Client: What stands out in this site on the FaeA/PapI family transcriptional regulator from Zhenpiania hominis?

Consultant: A helical tyrosine, offering an aromatic ring and a hydroxyl among glutamines, glutamates and a small hydrophobic patch. The structures and outcomes here are expectations from a prediction model, and real binding may differ.

Client: The target sequence is: MAIKNGDKKKVSKKTEQQLQQILEYMTPDQEYKTSELAEVIGIKASRARVLVNELVKSGKIRASGKNKGRRYKRI

The starting antibody Fv is: VH: EVQLVESGGGLVQPGGSLRLSCAASGFTISSGGMHWVRQAPGKGLEWVAATDTLNDDTTYADSVKGRFTISADTSKNTAYLQMNSLRAEDTAVYYCARSKFGIKNGPDYWGQGTLVTVSS VL: DIQMTQSPSSLSASVGDRVTITCRASQSVDFLVAWYQQKPGKAPKLLIYSASRLQSGVPSRFSGSRSGTDFTLTISSLQPEDFATYYCQQGYDGSTFGQGTKVEIK

This is the structural model for those sequences.
Amino acid sequence: MAIKNGDKKKVSKKTEQQLQQILEYMTPDQEYKTSELAEVIGIKASRARVLVNELVKSGKIRASGKNKGRRYKRI
Amino acid sequence: EVQLVESGGGLVQPGGSLRLSCAASGFTISSGGMHWVRQAPGKGLEWVAATDTLNDDTTYADSVKGRFTISADTSKNTAYLQMNSLRAEDTAVYYCARSKFGIKNGPDYWGQGTLVTVSS
Amino acid sequence: DIQMTQSPSSLSASVGDRVTITCRASQSVDFLVAWYQQKPGKAPKLLIYSASRLQSGVPSRFSGSRSGTDFTLTISSLQPEDFATYYCQQGYDGSTFGQGTKVEIK
Repeated sequence: MAIKNGDKKKVSKKTEQQLQQILEYMTPDQEYKTSELAEVIGIKASRARVLVNELVKSGKIRASGKNKGRRYKRI
Repeated sequence: EVQLVESGGGLVQPGGSLRLSCAASGFTISSGGMHWVRQAPGKGLEWVAATDTLNDDTTYADSVKGRFTISADTSKNTAYLQMNSLRAEDTAVYYCARSKFGIKNGPDYWGQGTLVTVSS
Repeated sequence: DIQMTQSPSSLSASVGDRVTITCRASQSVDFLVAWYQQKPGKAPKLLIYSASRLQSGVPSRFSGSRSGTDFTLTISSLQPEDFATYYCQQGYDGSTFGQGTKVEIK
């Protein structure tokens, strides 16, 4: 059962906006590094990794490569 | 559709003050950066200020620091530029612009501009 | 402020020409450079962001590249609607525009 948006909006409003910003920046036919995403939307690399992992888990983007070669592509 | 409408421009004497408004529609101003960029008649573009309320990030061009204040009212979806101690060299068309991301990426949508004339 | 030195200040070209405009940053600006087109009486239009990424709706004849602190806008085959003034812009520390390059019909 999905949790009601009320508390989610209060706590995660900033998070939802940042997730949307990442998706809006990404063009479906291109690959992106976490560092580029962090720099463009003006957040720390650690925060960008959290958000990117959330987008992978939710099926909005996919990862390829490993370690320094890790890239992300919009589904 | 994204729309930015500047208002508040006009004629003002040197040393005077003016407040510009930028009403946004089609997006929420807290979702990215808001910028002011000016262009003096016959001249190039000069960035003035930017703010990003999501990341608490505000910056100014050296030429306006201490005189101009950029702000945003998210409840009205409106950005502002308070201009104090105006000088003749501040005469320009002032554009409001948004960047879809924080303030470091270039603005992708611009308003029509509002003319500010500072004349003795 | 970071200086963005744009060259040339103007150029004359014919339809079909390859046009190259260069900006040099006075210090590292990472990849945070955008390119704009402006026609008289109009607001600027974003062409390229993040040094080399093409803005949605912009023709693929426009491309951007970076070599260190040197940034280049290229129009591979100039079209009649491309006669305009072009600006580079850094967003790394505050923002700075280049002085502009007017592309005129030959």

I number sequentially along each chain, with HC for heavy and LC for light. How does it sit?

Consultant: HC F101 and LC Y49 rest against that tyrosine, target Y25. The heavy chain also reaches target K14, Q17, Q18 and Q21, while the light chain covers target E36, E39 and V40.

Client: The first candidate is LC D30→R, in CDR-L1, where the aspartate lies close to target E39. What happens?

Consultant: It is predicted to bind better and becomes the working design. The arginine forms a salt bridge with target E39, while HC K104 gives up its own. Turning repulsion between acids into attraction is the likely gain.

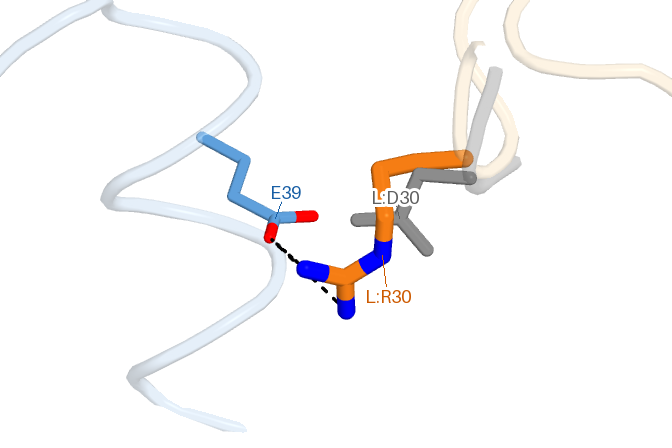
LC D30→R beside target E39, with the old side chain gray, the new one orange and the target blue. Here and below, any dashes link polar atoms that lie close in one sampled model; the discussion ignores those that don't recur across predictions.

Client: What about HC S31→D in CDR-H1? The serine's backbone hydrogen-bonds to target Q21.

Consultant: Predicted affinity is lower, so serine stays. The backbone bond survives, but the new carboxylate sits near target E24, and repulsion in this pose may be the cost.

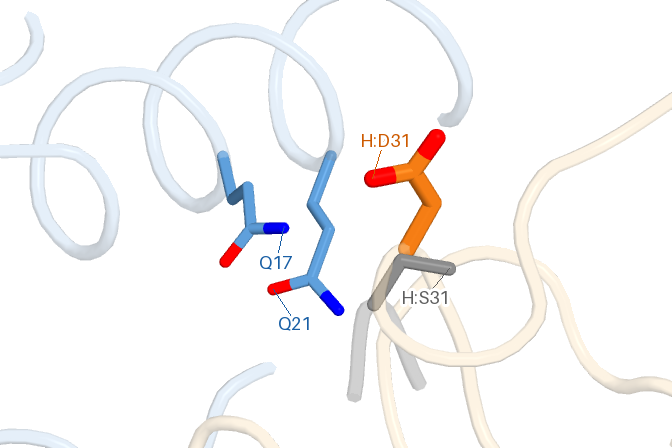
HC S31→D with target Q17 and Q21.

Client: Take HC K100→V/N105→L, both in CDR-H3. The lysine lies against target E24, and the asparagine only grazes target Y25 and V40.

Consultant: The pair comes out behind in the prediction and is dropped. The leucine settles against target Y25 and V40, but the valine hardly reaches Q21 or E24. Losing a positive charge beside an acid could outweigh the added packing, though neither substitution can be blamed separately.

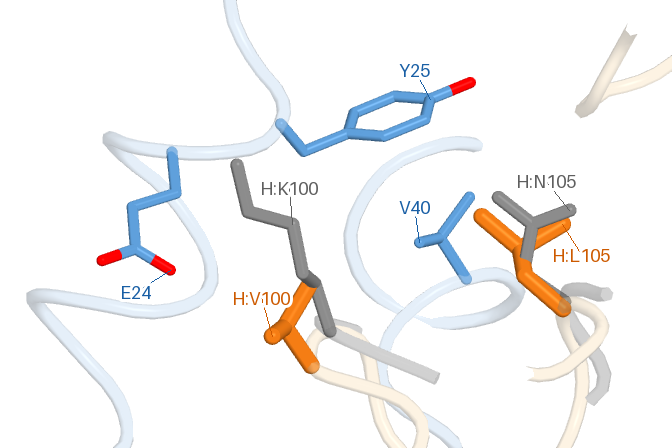
HC K100→V/N105→L with target E24, Y25 and V40.

Client: HC L54, in CDR-H2, lies along target K14, Q17 and Q18. How does L54→F fare?

Consultant: It is predicted to impair binding, so leucine remains. The ring keeps target K14 and Q17 but loses Q18. Hydrogen bonds from HC S30 to target Q17 and from HC N55 to target Q18 also disappear, suggesting that the bulk unsettles its neighbours.

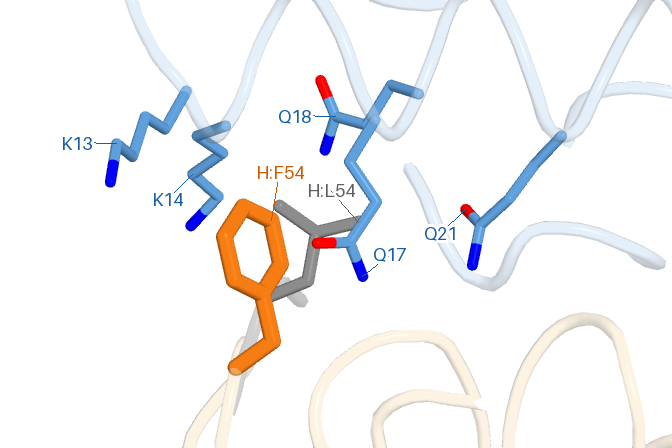
HC L54→F with target K14, Q17 and Q18.

Client: And LC F31→Y? This CDR-L1 phenylalanine covers target E36, E39 and V40.

Consultant: That candidate is predicted to bind worse and is set aside. The tyrosine hydrogen-bonds to the backbone of target S35 and E36, but both it and LC L32 lose target V40. Accommodating the hydroxyl may shift the loop unfavorably.

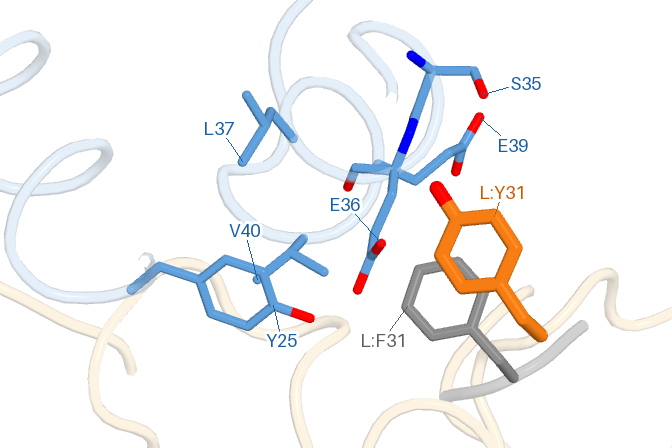
LC F31→Y with target S35, E36, E39 and V40.

Client: Suppose the same phenylalanine, with the same contacts, undergoes LC F31→D.

Consultant: Predicted affinity is about unchanged, and the working design keeps phenylalanine. The aspartate makes no lasting contact, while HC N55 picks up target Q21 and I43, and HC K104 meets target E39. Such adjustments may compensate, so the ring appears dispensable.

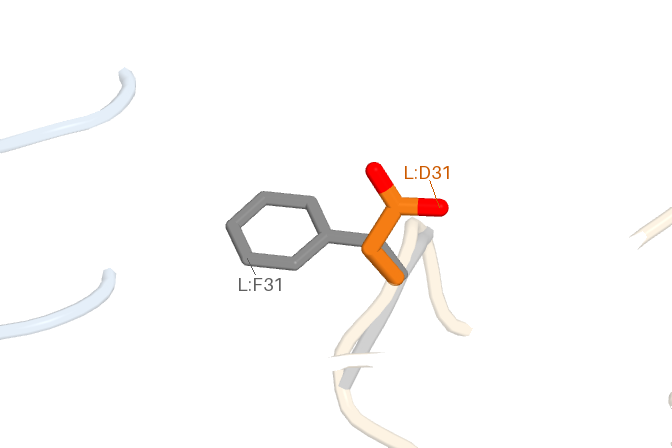
LC F31→D, with the old binder laid onto the new pose and no target residue near enough to draw.

Client: What does HC N105→T do? The asparagine only skims target Y25 and V40.

Consultant: It is predicted to improve binding and joins the working design. Threonine rests against target V40, and its methyl group plausibly suits that valine better than an amide does. LC R53 also moves, leaving target Q30, Y32 and E36 and bonding to the backbone of Y25, so the cause may not be purely local.

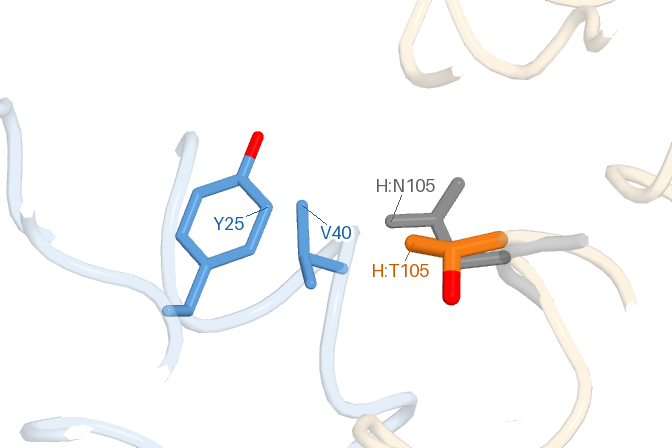
HC N105→T with target Y25 and V40.

Client: On this background, what about HC S31→D again? The serine still bonds to target Q21 through its backbone.

Consultant: This time it comes out roughly level in the prediction, and serine is retained. The aspartate keeps that bond and adds one to target Q17, without the close approach to E24. Its effect seems to depend on context, with no advantage in either setting.

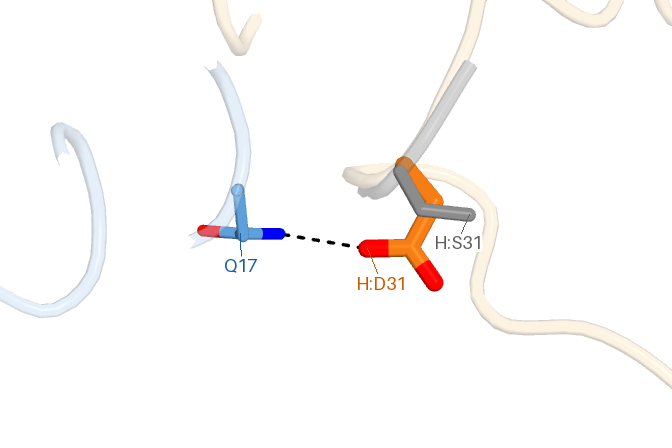
HC S31→D beside target Q17.

Client: Consider HC K100→R/LC Y49→I. The lysine now has a salt bridge with target E24 and a backbone hydrogen bond to Q21. The framework tyrosine leans on target Y25.

Consultant: Predicted affinity is higher, and both substitutions are carried forward. Arginine preserves the lysine's interactions, while isoleucine scarcely meets target Y25, and LC R53 loses hydrogen bonds to target Y25 and Y32. The broad guanidinium group may suit the glutamate, but the contacts show no clear gain, and the credit belongs to the pair.

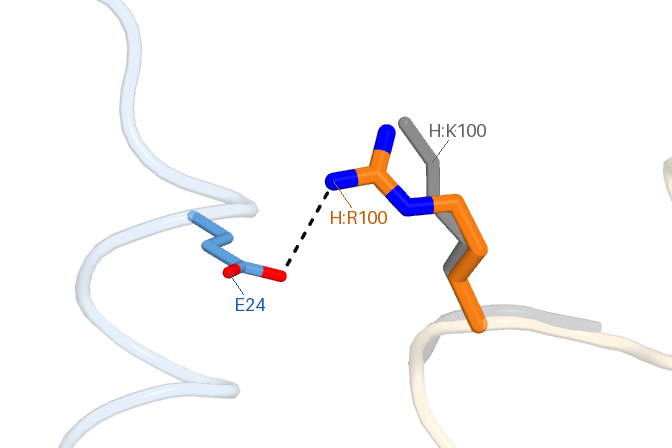
HC K100→R beside target E24.

Client: HC F101, in CDR-H3, sits against target E24 and Y25. What follows from F101→M?

Consultant: It is predicted to bind far worse, so phenylalanine stays. Methionine touches target Q21, E24, Y25 and I41, yet wider contact does not help. A flexible chain probably cannot replace a flat, rigid ring against the tyrosine.

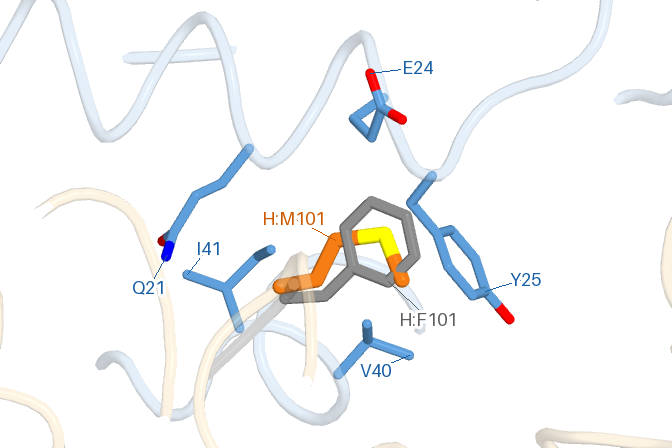
HC F101→M with target Q21, E24, Y25 and I41.

Client: How about HC N55→A/LC L32→S? The CDR-H2 asparagine hydrogen-bonds to target Q18, Q21 and the I41 backbone, and touches I43. The CDR-L1 leucine rests on target V40.

Consultant: Together they are predicted to impair binding, and neither is kept. Alanine merely brushes target I41 and G42, while serine trades V40 for a hydrogen bond to E39. Either the lost polar network or the lost hydrophobic contact could be responsible.

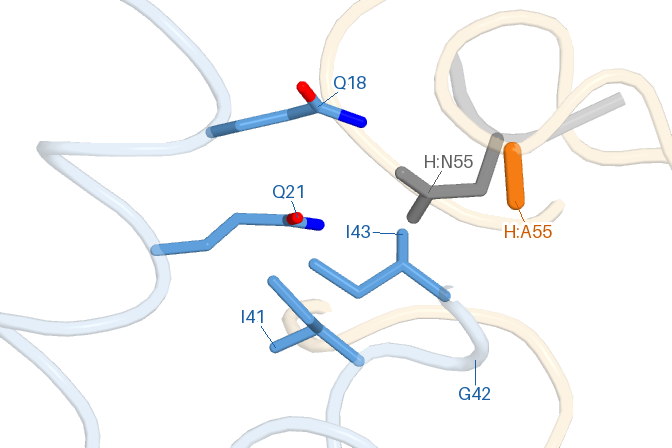
HC N55→A with target Q18, Q21, I41, G42 and I43.

Client: Back at the ring against target E24 and Y25, what of HC F101→L?

Consultant: It comes out far behind in the prediction and is discarded. Leucine contacts target Q21, E24, Y25 and V40. With methionine faring similarly, the inference is that this position needs aromatic shape as well as hydrophobicity.

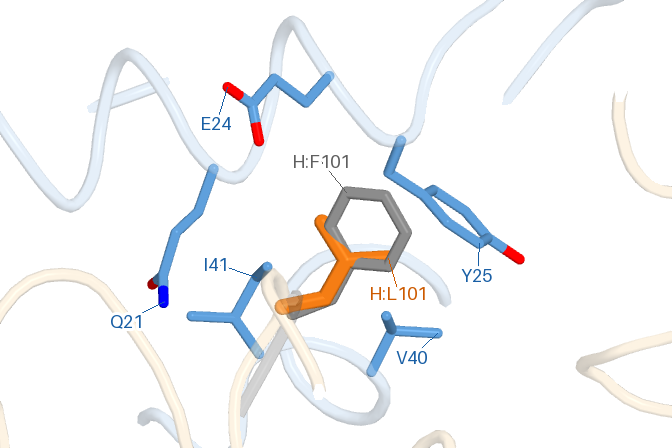
HC F101→L with target Q21, E24, Y25 and V40.

Client: And LC L32→N alone, replacing the leucine on target V40?

Consultant: Predicted affinity drops, so leucine is kept. Asparagine leaves target V40 and only just reaches E39. As with serine in the earlier pair, a polar side chain seems a poor substitute for nonpolar cover over the valine.

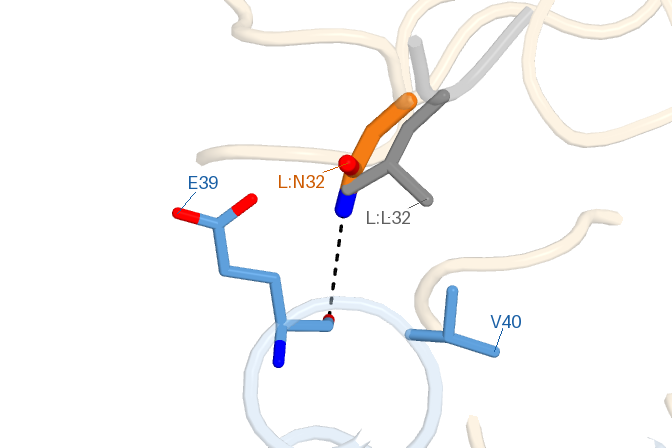
LC L32→N with target E39 and V40.

Client: HC G102, in CDR-H3, makes only faint contact with target Q21 and I41. What does G102→M give?

Consultant: It is predicted to impair binding severely, and glycine remains. Methionine presses against target Q21, while HC L54 loses target Q18. The side chain may crowd a place where the loop needs to lie close.

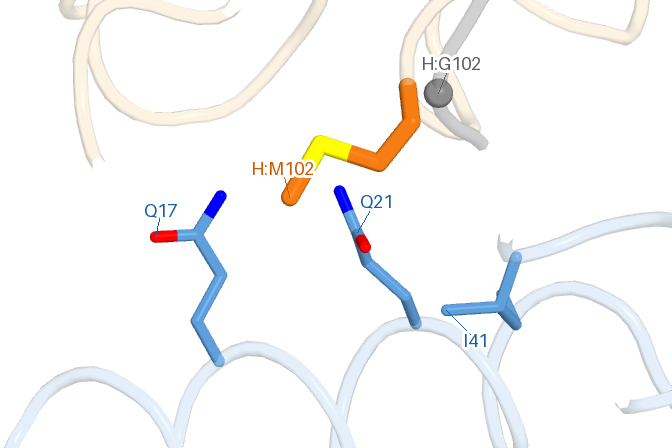
HC G102→M with target Q17, Q21 and I41.

Client: Take HC L54→E/R100→I. The leucine lines target K14, Q17 and Q18; the arginine pairs with target E24 and bonds to Q21 through its backbone.

Consultant: Predicted affinity is much lower, and the working design stands. No reliable pose emerges, so new contacts cannot be described. Giving up a nonpolar contact and a salt bridge together is a plausible cause, but their shares are unknown.

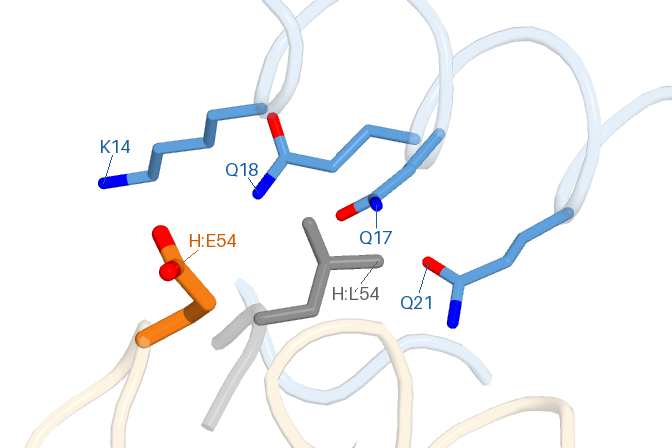
HC L54→E with target K14, Q17, Q18 and Q21.

Client: What about HC S30→N in CDR-H1, where the serine is at the fringe of target Q17?

Consultant: It is predicted to bind about as well and is not adopted. Asparagine hydrogen-bonds to target Q17, but such a bond at the edge may gain little over bonding to water.

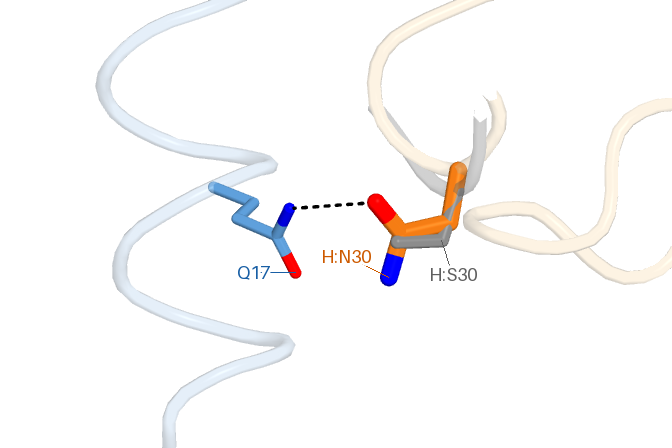
HC S30→N beside target Q17.

Client: And HC G102→L, at the glycine that just skirts target Q21 and I41?

Consultant: That is predicted to bind much worse, leaving glycine in place. Leucine fits against target Q21 and I41, but LC L32 loses target V40. Both larger side chains cost a contact elsewhere, pointing to limited room or a backbone shape that favors glycine.

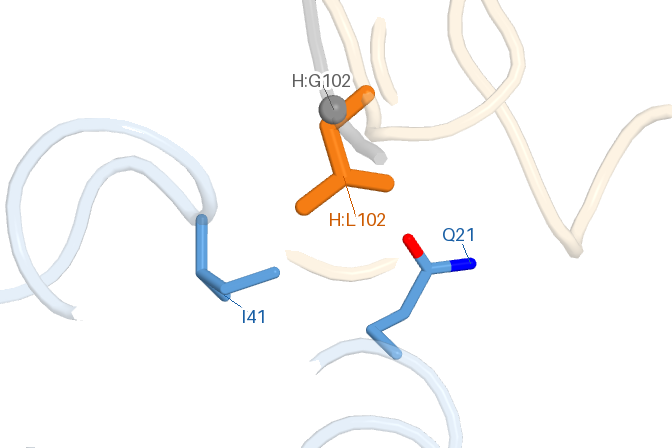
HC G102→L with target Q21 and I41.

Client: Which design is best overall?

Consultant: The one carrying HC K100→R/N105→T and LC D30→R/Y49→I. It is predicted to bind far better than the start, with a confidently modelled interface. Its sequence is: VH: EVQLVESGGGLVQPGGSLRLSCAASGFTISSGGMHWVRQAPGKGLEWVAATDTLNDDTTYADSVKGRFTISADTSKNTAYLQMNSLRAEDTAVYYCARSRFGIKTGPDYWGQGTLVTVSS VL: DIQMTQSPSSLSASVGDRVTITCRASQSVRFLVAWYQQKPGKAPKLLIISASRLQSGVPSRFSGSRSGTDFTLTISSLQPEDFATYYCQQGYDGSTFGQGTKVEIK

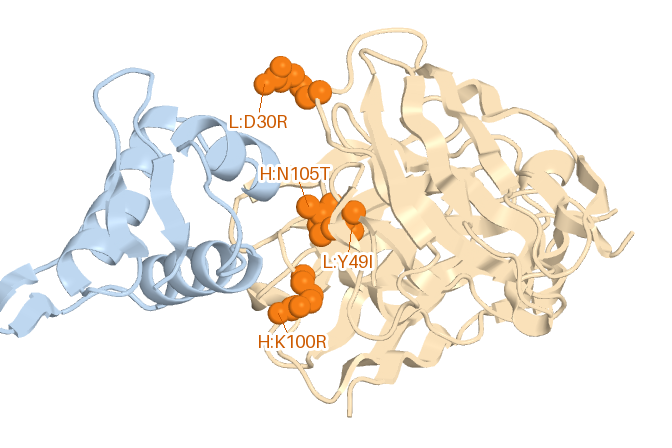
The whole final complex, with the target pale blue, the binder pale orange and the side chains that differ from the start as orange spheres.

Client: So what does this target want from a binder?

Consultant: The predictions favor an aromatic ring at HC 101 against target E24 and Y25, with glycine beside it at HC 102. Replacing either alone brings large predicted losses. They also favor positive charges facing the target's acids: arginine at LC 30 for E39 and, less directly shown, a basic residue at HC 100 for E24.

Near target V40, they favor leucine at LC 32 and threonine at HC 105. Along target K14, Q17 and Q18, leucine at HC 54 is preferred to phenylalanine. The hydrogen bonds of HC N55 look worth preserving, although it is changed only in a pair.

They argue against an acid at LC 30, bulk at HC 102, aliphatic replacements at HC 101, polar ones at LC 32 and tyrosine at LC 31. Extra hydrogen bonds from HC 30 or HC 31 bring no predicted benefit, and added contacts can leave a design behind when the existing fit is disturbed.